Designing a nanobody against a bacterial antibiotic biosynthesis monooxygenase

The target sequence: MTDNVYWVLVANVNEGKQEALRKLASKFVAQTQSELRALAYEWSFSDDASRLHIYERYTDSEAALAHLAKVGPVLGELLALVTPVRLDCYGRVSDAFRDATKDLPMVYYTQFDGFTR

The starting nanobody: EVQLQASGGGFVQPGGSLRLSCAASGSISRYGSVGWFRQAPGKEREFVSAINTVSGDDSYYADSVKGRFTISRDNSKNTVYLQMNSLRAEDTATYYCAPMLLALWGERYNYWGQGTQVTVSS

This is the structural model for those sequences.
Amino acid sequence: MTDNVYWVLVANVNEGKQEALRKLASKFVAQTQSELRALAYEWSFSDDASRLHIYERYTDSEAALAHLAKVGPVLGELLALVTPVRLDCYGRVSDAFRDATKDLPMVYYTQFDGFTR
Amino acid sequence: EVQLQASGGGFVQPGGSLRLSCAASGSISRYGSVGWFRQAPGKEREFVSAINTVSGDDSYYADSVKGRFTISRDNSKNTVYLQMNSLRAEDTATYYCAPMLLALWGERYNYWGQGTQVTVSS
């Protein structure tokens, strides 16, 4: 079992915005690379580029919250390019994390078996 | 329910200035980040600026307001400010503030409140 907190953001890509989204993603990725506690930060398109998945993994709830605070100011440009669908969140999240995310369309999953290398 | 209150709007001539306030009933840092948005009649709501409310002063501006608007915060007053200088007619809108994470799903949840009207007219 791990203290890692990770989620997938699922969003639809607004019509004609794929290239602008690629450019914006480079900015988010570059900013997030300086966060040593961000273990994965992966932006992926579906085959027809109509859907975006962002997979994010942090060492624990504190690291996840720090990322959310740091990324928040730049999210404004993302709102013009995508329409969010849902968040699927995994890991043993802290009460503080649940409180900070309780009003989002986030589904929380608690691991009952398995491993991470 | 989120309790952020935007205020400070008014009438101003082109080239003028206004400072908007976004006050929280509790600690502003609990939201992680707070943003300003605006909506003119007949147009979609658009992002204006946002600031990290936890630590540092990481901030971001839409291209249309860069160099004219400045966002800041005073955590002792649980308030985020938007200083708007060199105002233009196209800045006329109702201005809203909201936590940035909740603003992503603003259409699903009503976090926008009443807003504050800014009118730039000669």
């Amino acid at each position: 079992m791990t203290d890692n907190v990770y989620w997938v953001l699922v969003a639809n890509v607004n019509e004609g915005k794929q290239e602008a989204l690629r450019k914006l993603a480079s900015k988010f990725v570059a900013q997030t690379q300086s966060e040593l506690r961000a273990l994965a930060y992966e932006w992926s398109f579906s085959d027809d580029a109509s859907r975006l998945h962002i997979y994010e993994r942090y060492t624990d709830s504190e690291a996840a919250l720090a990322h959310l605070a740091k990324v928040g100011p730049v999210l404004g440009e993302l709102l013009a390019l995508v329409t969010p669908v849902r968040l699927d969140c995994y890991g043993r999240v802290s009460d503080a994390f649940r409180d900070a995310t309780k009003d989002l369309p986030m589904v929380y999953y608690t691991q009952f078996d398995g491993f991470t290398r | 329910e989120v309790q952020l209150q935007a205020s400070g709007g008014g009438f101003v001539q082109p080239g003028g200035s206004l400072r908007l306030s976004c006050a929280a009933s509790g600690s502003i840092s609990r939201y992680g980040s707070v943003g300003w948005f605006r909506q003119a009649p007949g147009k979609e709501r658009e992002f204006v600026s946002a600031i990290n409310t936890v630590s540092g002063d990481d901030s971001y501006y839409a291209d249309s307001v860069k160099g004219r608007f400045t966002i800041s915060r005073d955590n002792s007053k649980n308030t985020v400010y938007l200083q708007m200088n060199s105002l233009r007619a196209e800045d006329t809108a109702t201005y809203y503030c909201a936590p940035m994470l909740l603003a992503l799903w603003g259409e699903r949840y009503n976090y926008w409140g009443q807003g504050t009207q800014v009118t730039v007219s000669s």

The site is largely helical, running along the target's Leu65 to Leu79, with neighbouring strand residues such as Leu9 and Pro84 and a loop from Asp103 to Pro105. Numbering is sequential along each chain, not by an antibody scheme, and every swap is in the binder. Nothing here is measured: structures and effects on binding are all a model's predictions. Each variant is made from, and compared with, the best design so far.

Q: What does Arg108Lys in CDR3 do?

A: Predicted affinity holds about level, so Arg108 stays. Arginine hydrogen-bonds to the backbone of the target's Val85, while the shorter lysine only grazes that residue. The bond seems to contribute little.

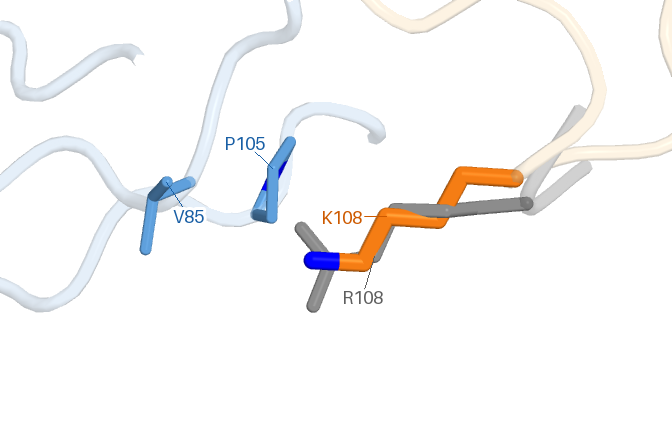
Arg108Lys near the target's Val85 and Pro105, with the old side chain gray, the new one orange and target residues blue. Dashes in these pictures mark polar contacts in a single prediction; some don't hold up in repeat predictions, and the text doesn't count them.

Q: What about Ala50Trp in CDR2?

A: This variant is expected to be a much weaker binder. Ala50 rests against the target's Pro73, and with tryptophan the complex cannot be modelled reliably. There is probably no room for a double ring so close to the helix.

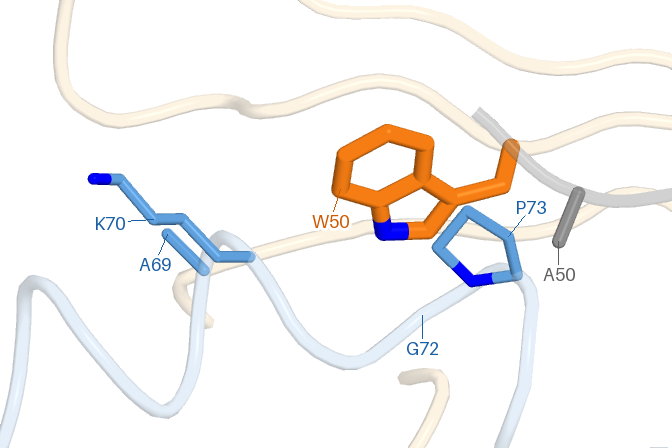
Ala50Trp beside the target's Ala69, Lys70, Gly72 and Pro73.

Q: How does Ser33Ile in CDR1 fare?

A: It is inferior by the score. Ser33 lies against the target's Gly72 and Pro73, while the isoleucine variant finds no dependable pose. Glycine lets a partner come very close to the backbone, where a branched side chain may be too bulky.

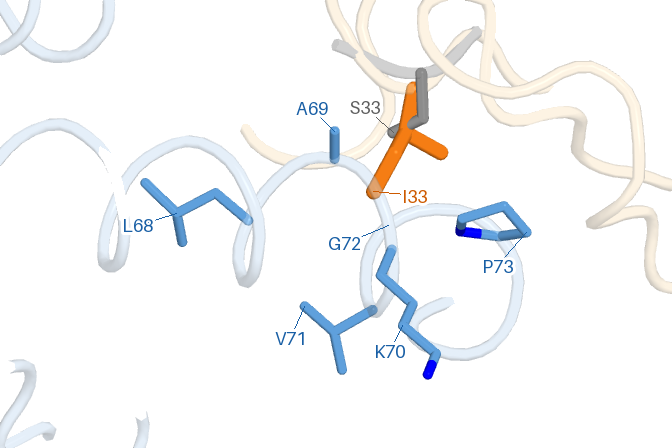
Ser33Ile laid onto the earlier pose, beside target residues Leu68 to Pro73.

Q: What follows from Ile51Val in CDR2 with Leu101Val in CDR3?

A: Predicted affinity falls. Ile51 only brushes the target's Pro73, whereas Leu101 packs against the target's Leu68 and Leu104. Shortening the leucine could loosen that hydrophobic contact, but the variant's pose is uncertain and neither swap is tested alone.

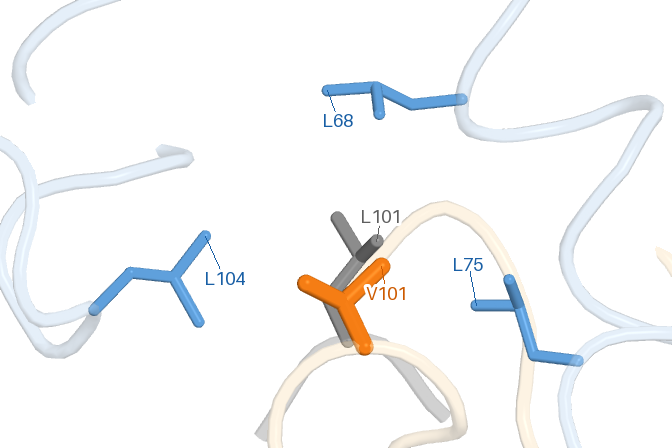
Leu101Val near the target's Leu68, Leu75 and Leu104.

Q: And Leu104Tyr with Tyr111Met, both in CDR3?

A: The pair is expected to bind more weakly. The binder's Leu104 sits on the target's Leu79 and Pro84, while Tyr111 has no lasting contact. A larger ring with a hydroxyl may suit that nonpolar patch poorly, though without a trustworthy pose this is a guess.

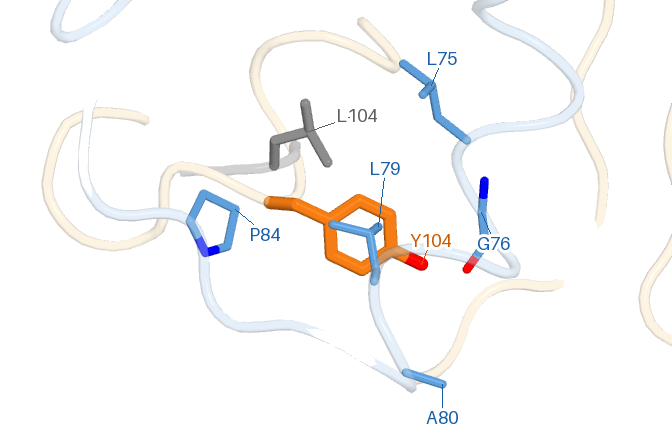
Leu104Tyr laid onto the earlier pose, near the target's Leu75, Leu79 and Pro84.

Q: What happens with Ser33Ala in CDR1 and Met100Glu in CDR3?

A: The variant is inferior by the score, and its placement is unreliable. Beforehand, Ser33 covers the target's Gly72 and Pro73, and Met100 covers Gly72 and Leu75. Burying glutamate's charge there is plausibly costly, though the swaps are not separated.

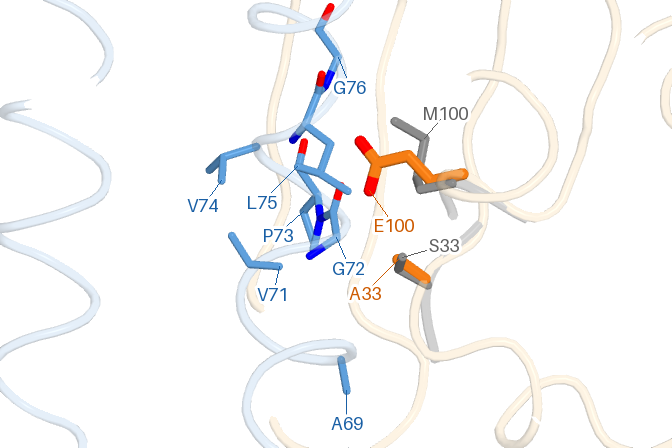
Ser33Ala and Met100Glu laid onto the earlier pose, near the target's Gly72, Pro73 and Leu75.

Q: What does Asp58Leu in CDR2 do?

A: Predicted affinity rises, and this becomes the best design so far. Aspartate hardly reaches the target's Lys70 and Pro73, while leucine packs against both. The binder's Asn52 also gains a hydrogen bond to the target's Ala69 backbone, and its Tyr109 meets the target's Pro105. Shedding a carboxylate, which is costly to pull from water, may matter more than these new contacts.

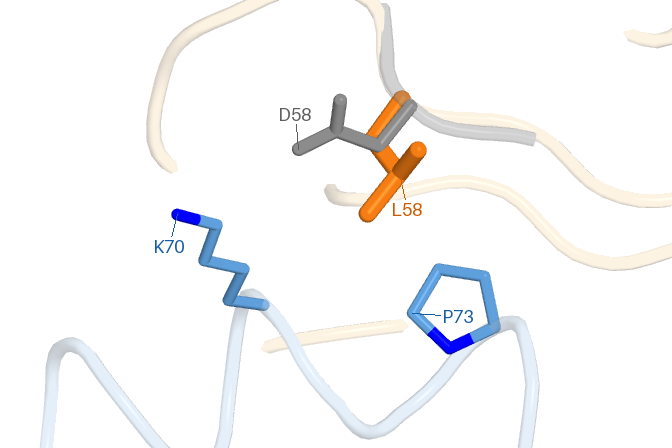
Asp58Leu beside the target's Lys70 and Pro73.

Q: How do Gly32Leu and Ser33Ala in CDR1 fare together?

A: The variant is expected to be a far stronger binder, and both swaps are carried forward. Gly32 merely skims the target's Ala69, whereas leucine reaches Leu68, Ala69 and Ala100. Ala33 keeps serine's contacts with the target's Gly72 and Pro73, without the hydroxyl. Both plausibly suit this nonpolar surface, and the credit cannot be divided.

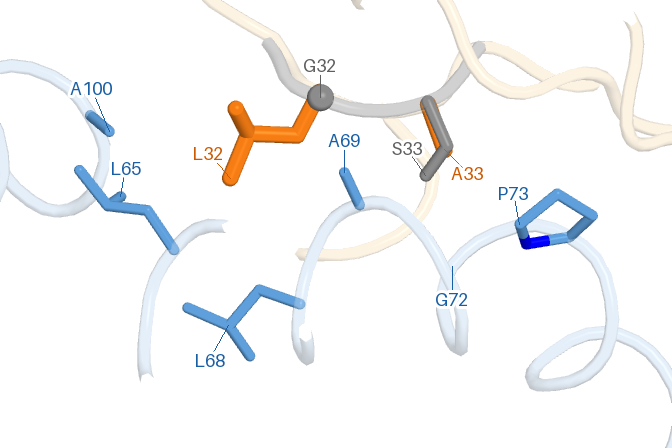
Gly32Leu and Ser33Ala near the target's Leu68, Ala69, Gly72, Pro73 and Ala100.

Q: What about Trp105Ser in CDR3?

A: Predicted affinity falls sharply. Tryptophan spans the target's Leu9, Pro84 through Leu87, and Pro105, while serine offers only a hydrogen bond to the target's Asp103 backbone. The binder's Phe37 also loses the target's Leu79. One polar bond apparently cannot replace so much buried surface.

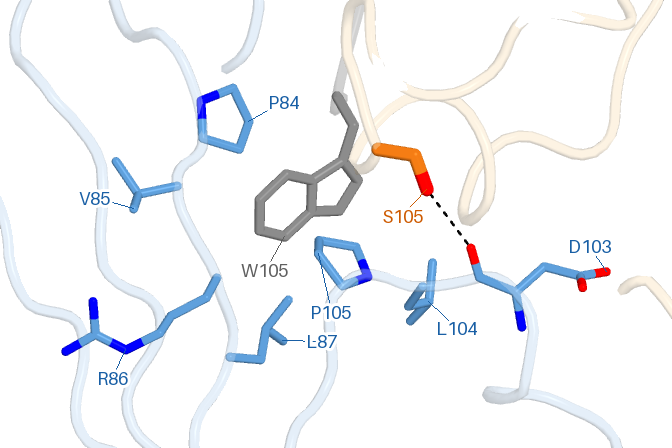
Trp105Ser near the target's Pro84 to Leu87 and Asp103 to Pro105.

Q: And Leu101Phe with Leu104Ile in CDR3?

A: This pair is inferior by the score. Phe101 keeps leucine's partners and adds the target's Val71, Gly72 and Leu75. Ile104 keeps the target's Leu79 but trades Leu78 and Pro84 for Leu75. The binder's Leu32 loses the target's Ala69, and Asn52 loses its hydrogen bond there, suggesting that the reshaped loop disturbs the fit elsewhere.

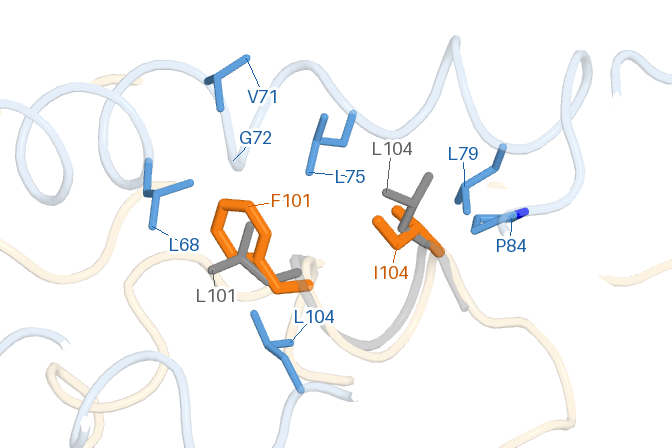
Leu101Phe and Leu104Ile near the target's Leu68, Leu75, Leu79 and Pro84.

Q: What comes of Ile51Leu in CDR2 with Leu104Phe in CDR3?

A: The variant is expected to be a weaker binder. Position 51 still only brushes the target's Pro73. Phe104 keeps the target's Leu78, Leu79 and Pro84 and adds Leu9 and Val82, yet the binder's Leu32 loses the target's Ala100 and Tyr60 loses a hydrogen bond to the target's Lys27. The ring may nudge the nanobody out of position, though it is not tested alone.

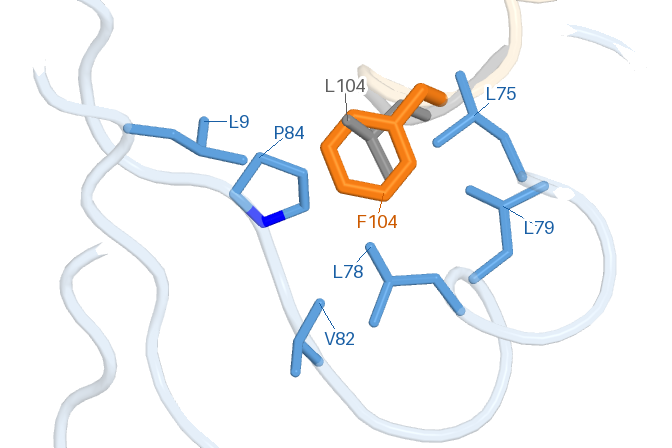
Leu104Phe near the target's Leu9, Leu78, Leu79, Val82 and Pro84.

Q: How do Leu101Val and Leu102Ile in CDR3 fare?

A: Predicted affinity falls a long way. Val101 still touches the target's Leu104 but no longer reaches Leu68, while Ile102 keeps the target's Asp103 and Leu104. Lost reach is a likely cause, though either side chain, branching close to the backbone, could strain the loop.

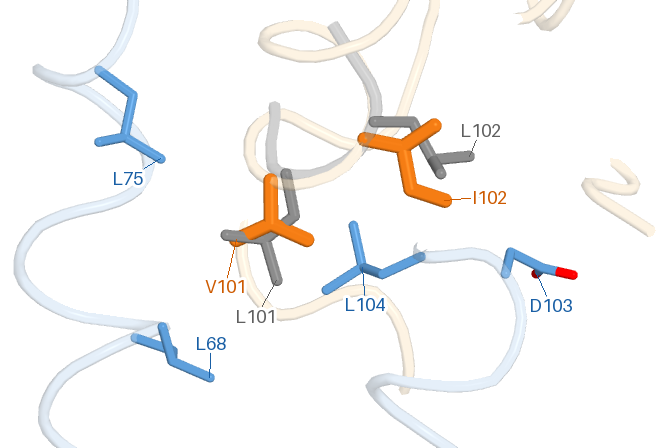
Leu101Val and Leu102Ile near the target's Leu68, Leu75, Asp103 and Leu104.

Q: What does Tyr109Leu in CDR3 do?

A: The variant is about equal by the score, and Tyr109 stays. Both side chains rest on the target's Pro105, so an aromatic ring seems optional. A new backbone hydrogen bond from the binder's Glu1 to the target's Asp103 brings no evident net gain.

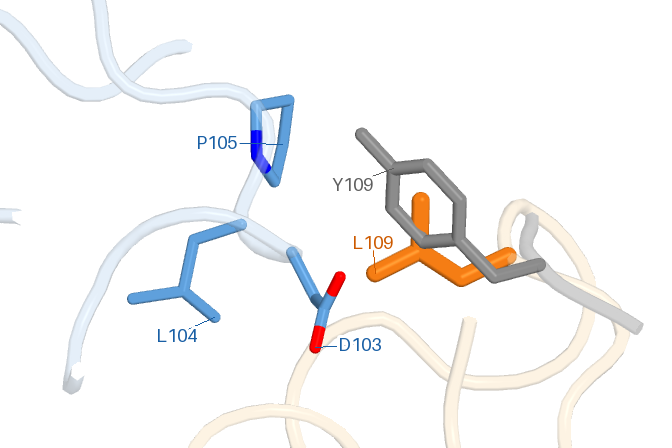
Tyr109Leu beside the target's Asp103, Leu104 and Pro105.

Q: What about Ala33Gly in CDR1?

A: It is expected to be a far weaker binder. Without the methyl group, steady contact with the target's Gly72 and Pro73 disappears, and the binder's Leu32 and Tyr60 lose the target's Ala100 and Lys27, respectively. Taken with the isoleucine variant, this suggests a space that needs filling, but only by something small.

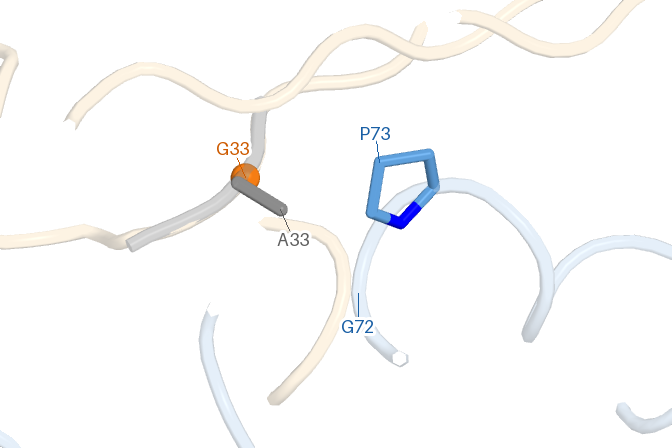
Ala33Gly beside the target's Gly72 and Pro73.

Q: And Leu32Lys in CDR1?

A: Predicted affinity falls. Lysine keeps the target's Ala69 but gives up Leu68 and Ala100. Its charged tip likely prefers water to the nonpolar patch that leucine covers.

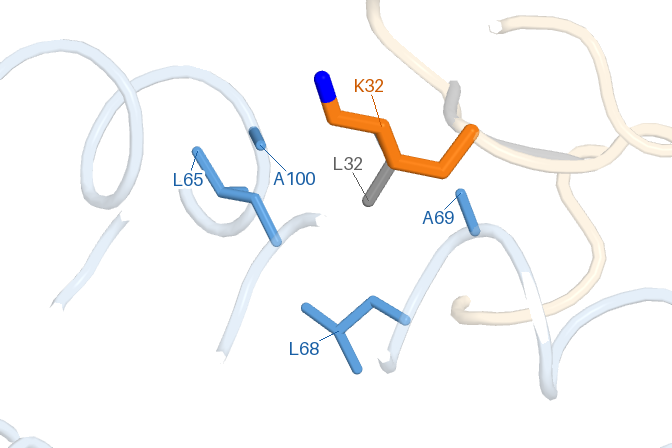
Leu32Lys near the target's Leu65, Leu68, Ala69 and Ala100.

Q: What happens with Trp105Leu in CDR3?

A: The variant is far inferior by the score. Leucine keeps the target's Pro84 and meets Leu75, Leu79 and Leu104, but abandons tryptophan's other partners. The binder's framework residues Phe37 and Phe47 lose their helix contacts too. Being hydrophobic seems insufficient without the broad, flat ring.

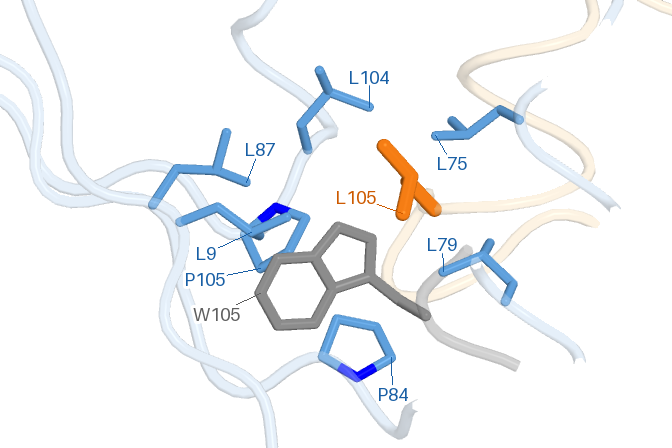
Trp105Leu near the target's Leu9, Leu75, Leu79, Pro84, Leu87 and Pro105.

Q: How does Leu58Gly in CDR2 fare?

A: Predicted affinity barely moves, and Leu58 stays. Glycine gives up the packing against the target's Lys70 and only grazes Pro73, and Asn52 loses its hydrogen bond to the target's Ala69. The earlier gain at position 58 may therefore come mostly from removing aspartate.

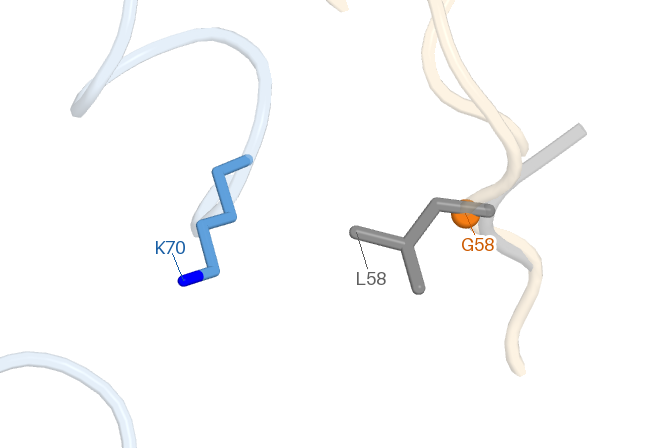
Leu58Gly beside the target's Lys70.

The best design overall carries Gly32Leu, Ser33Ala and Asp58Leu. It is expected to be a far stronger binder than the starting nanobody, and its interface is modelled with confidence.

Its sequence: EVQLQASGGGFVQPGGSLRLSCAASGSISRYLAVGWFRQAPGKEREFVSAINTVSGDLSYYADSVKGRFTISRDNSKNTVYLQMNSLRAEDTATYYCAPMLLALWGERYNYWGQGTQVTVSS

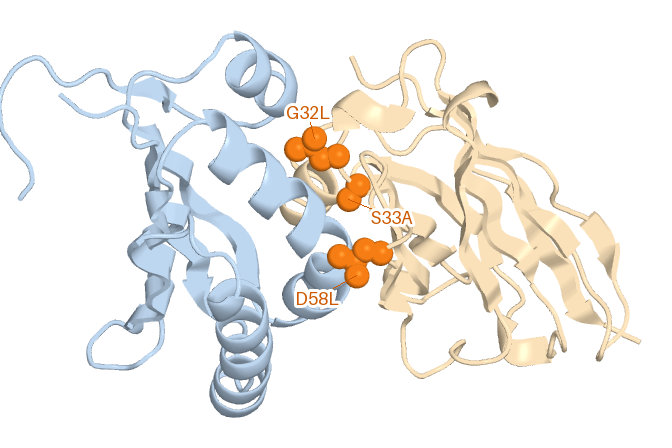
The final complex, with the target pale blue, the binder pale orange and side chains that differ from the start as orange spheres.

Q: What does this target want from a binder?

A: The predictions favor a closely fitted, mostly nonpolar face. They favor tryptophan at binder position 105, spanning the target's strand residues and Pro105, and leucine at 32, over the target's Leu68, Ala69 and Ala100. Against the target's Gly72 and Pro73, small side chains do best, with alanine at binder positions 33 and 50. Met100, Leu101, Leu102 and Leu104 in CDR3 appear worth keeping, though they are changed only in paired swaps. Binder positions 58, 108 and 109 are more forgiving.

The predictions argue against bulk at binder positions 33 and 50, glycine at 33, a smaller residue at 105, lysine at 32, aspartate at 58 and probably glutamate at 100. They also caution against chasing extra contacts with larger rings at 101 or 104, since those variants lose contacts elsewhere.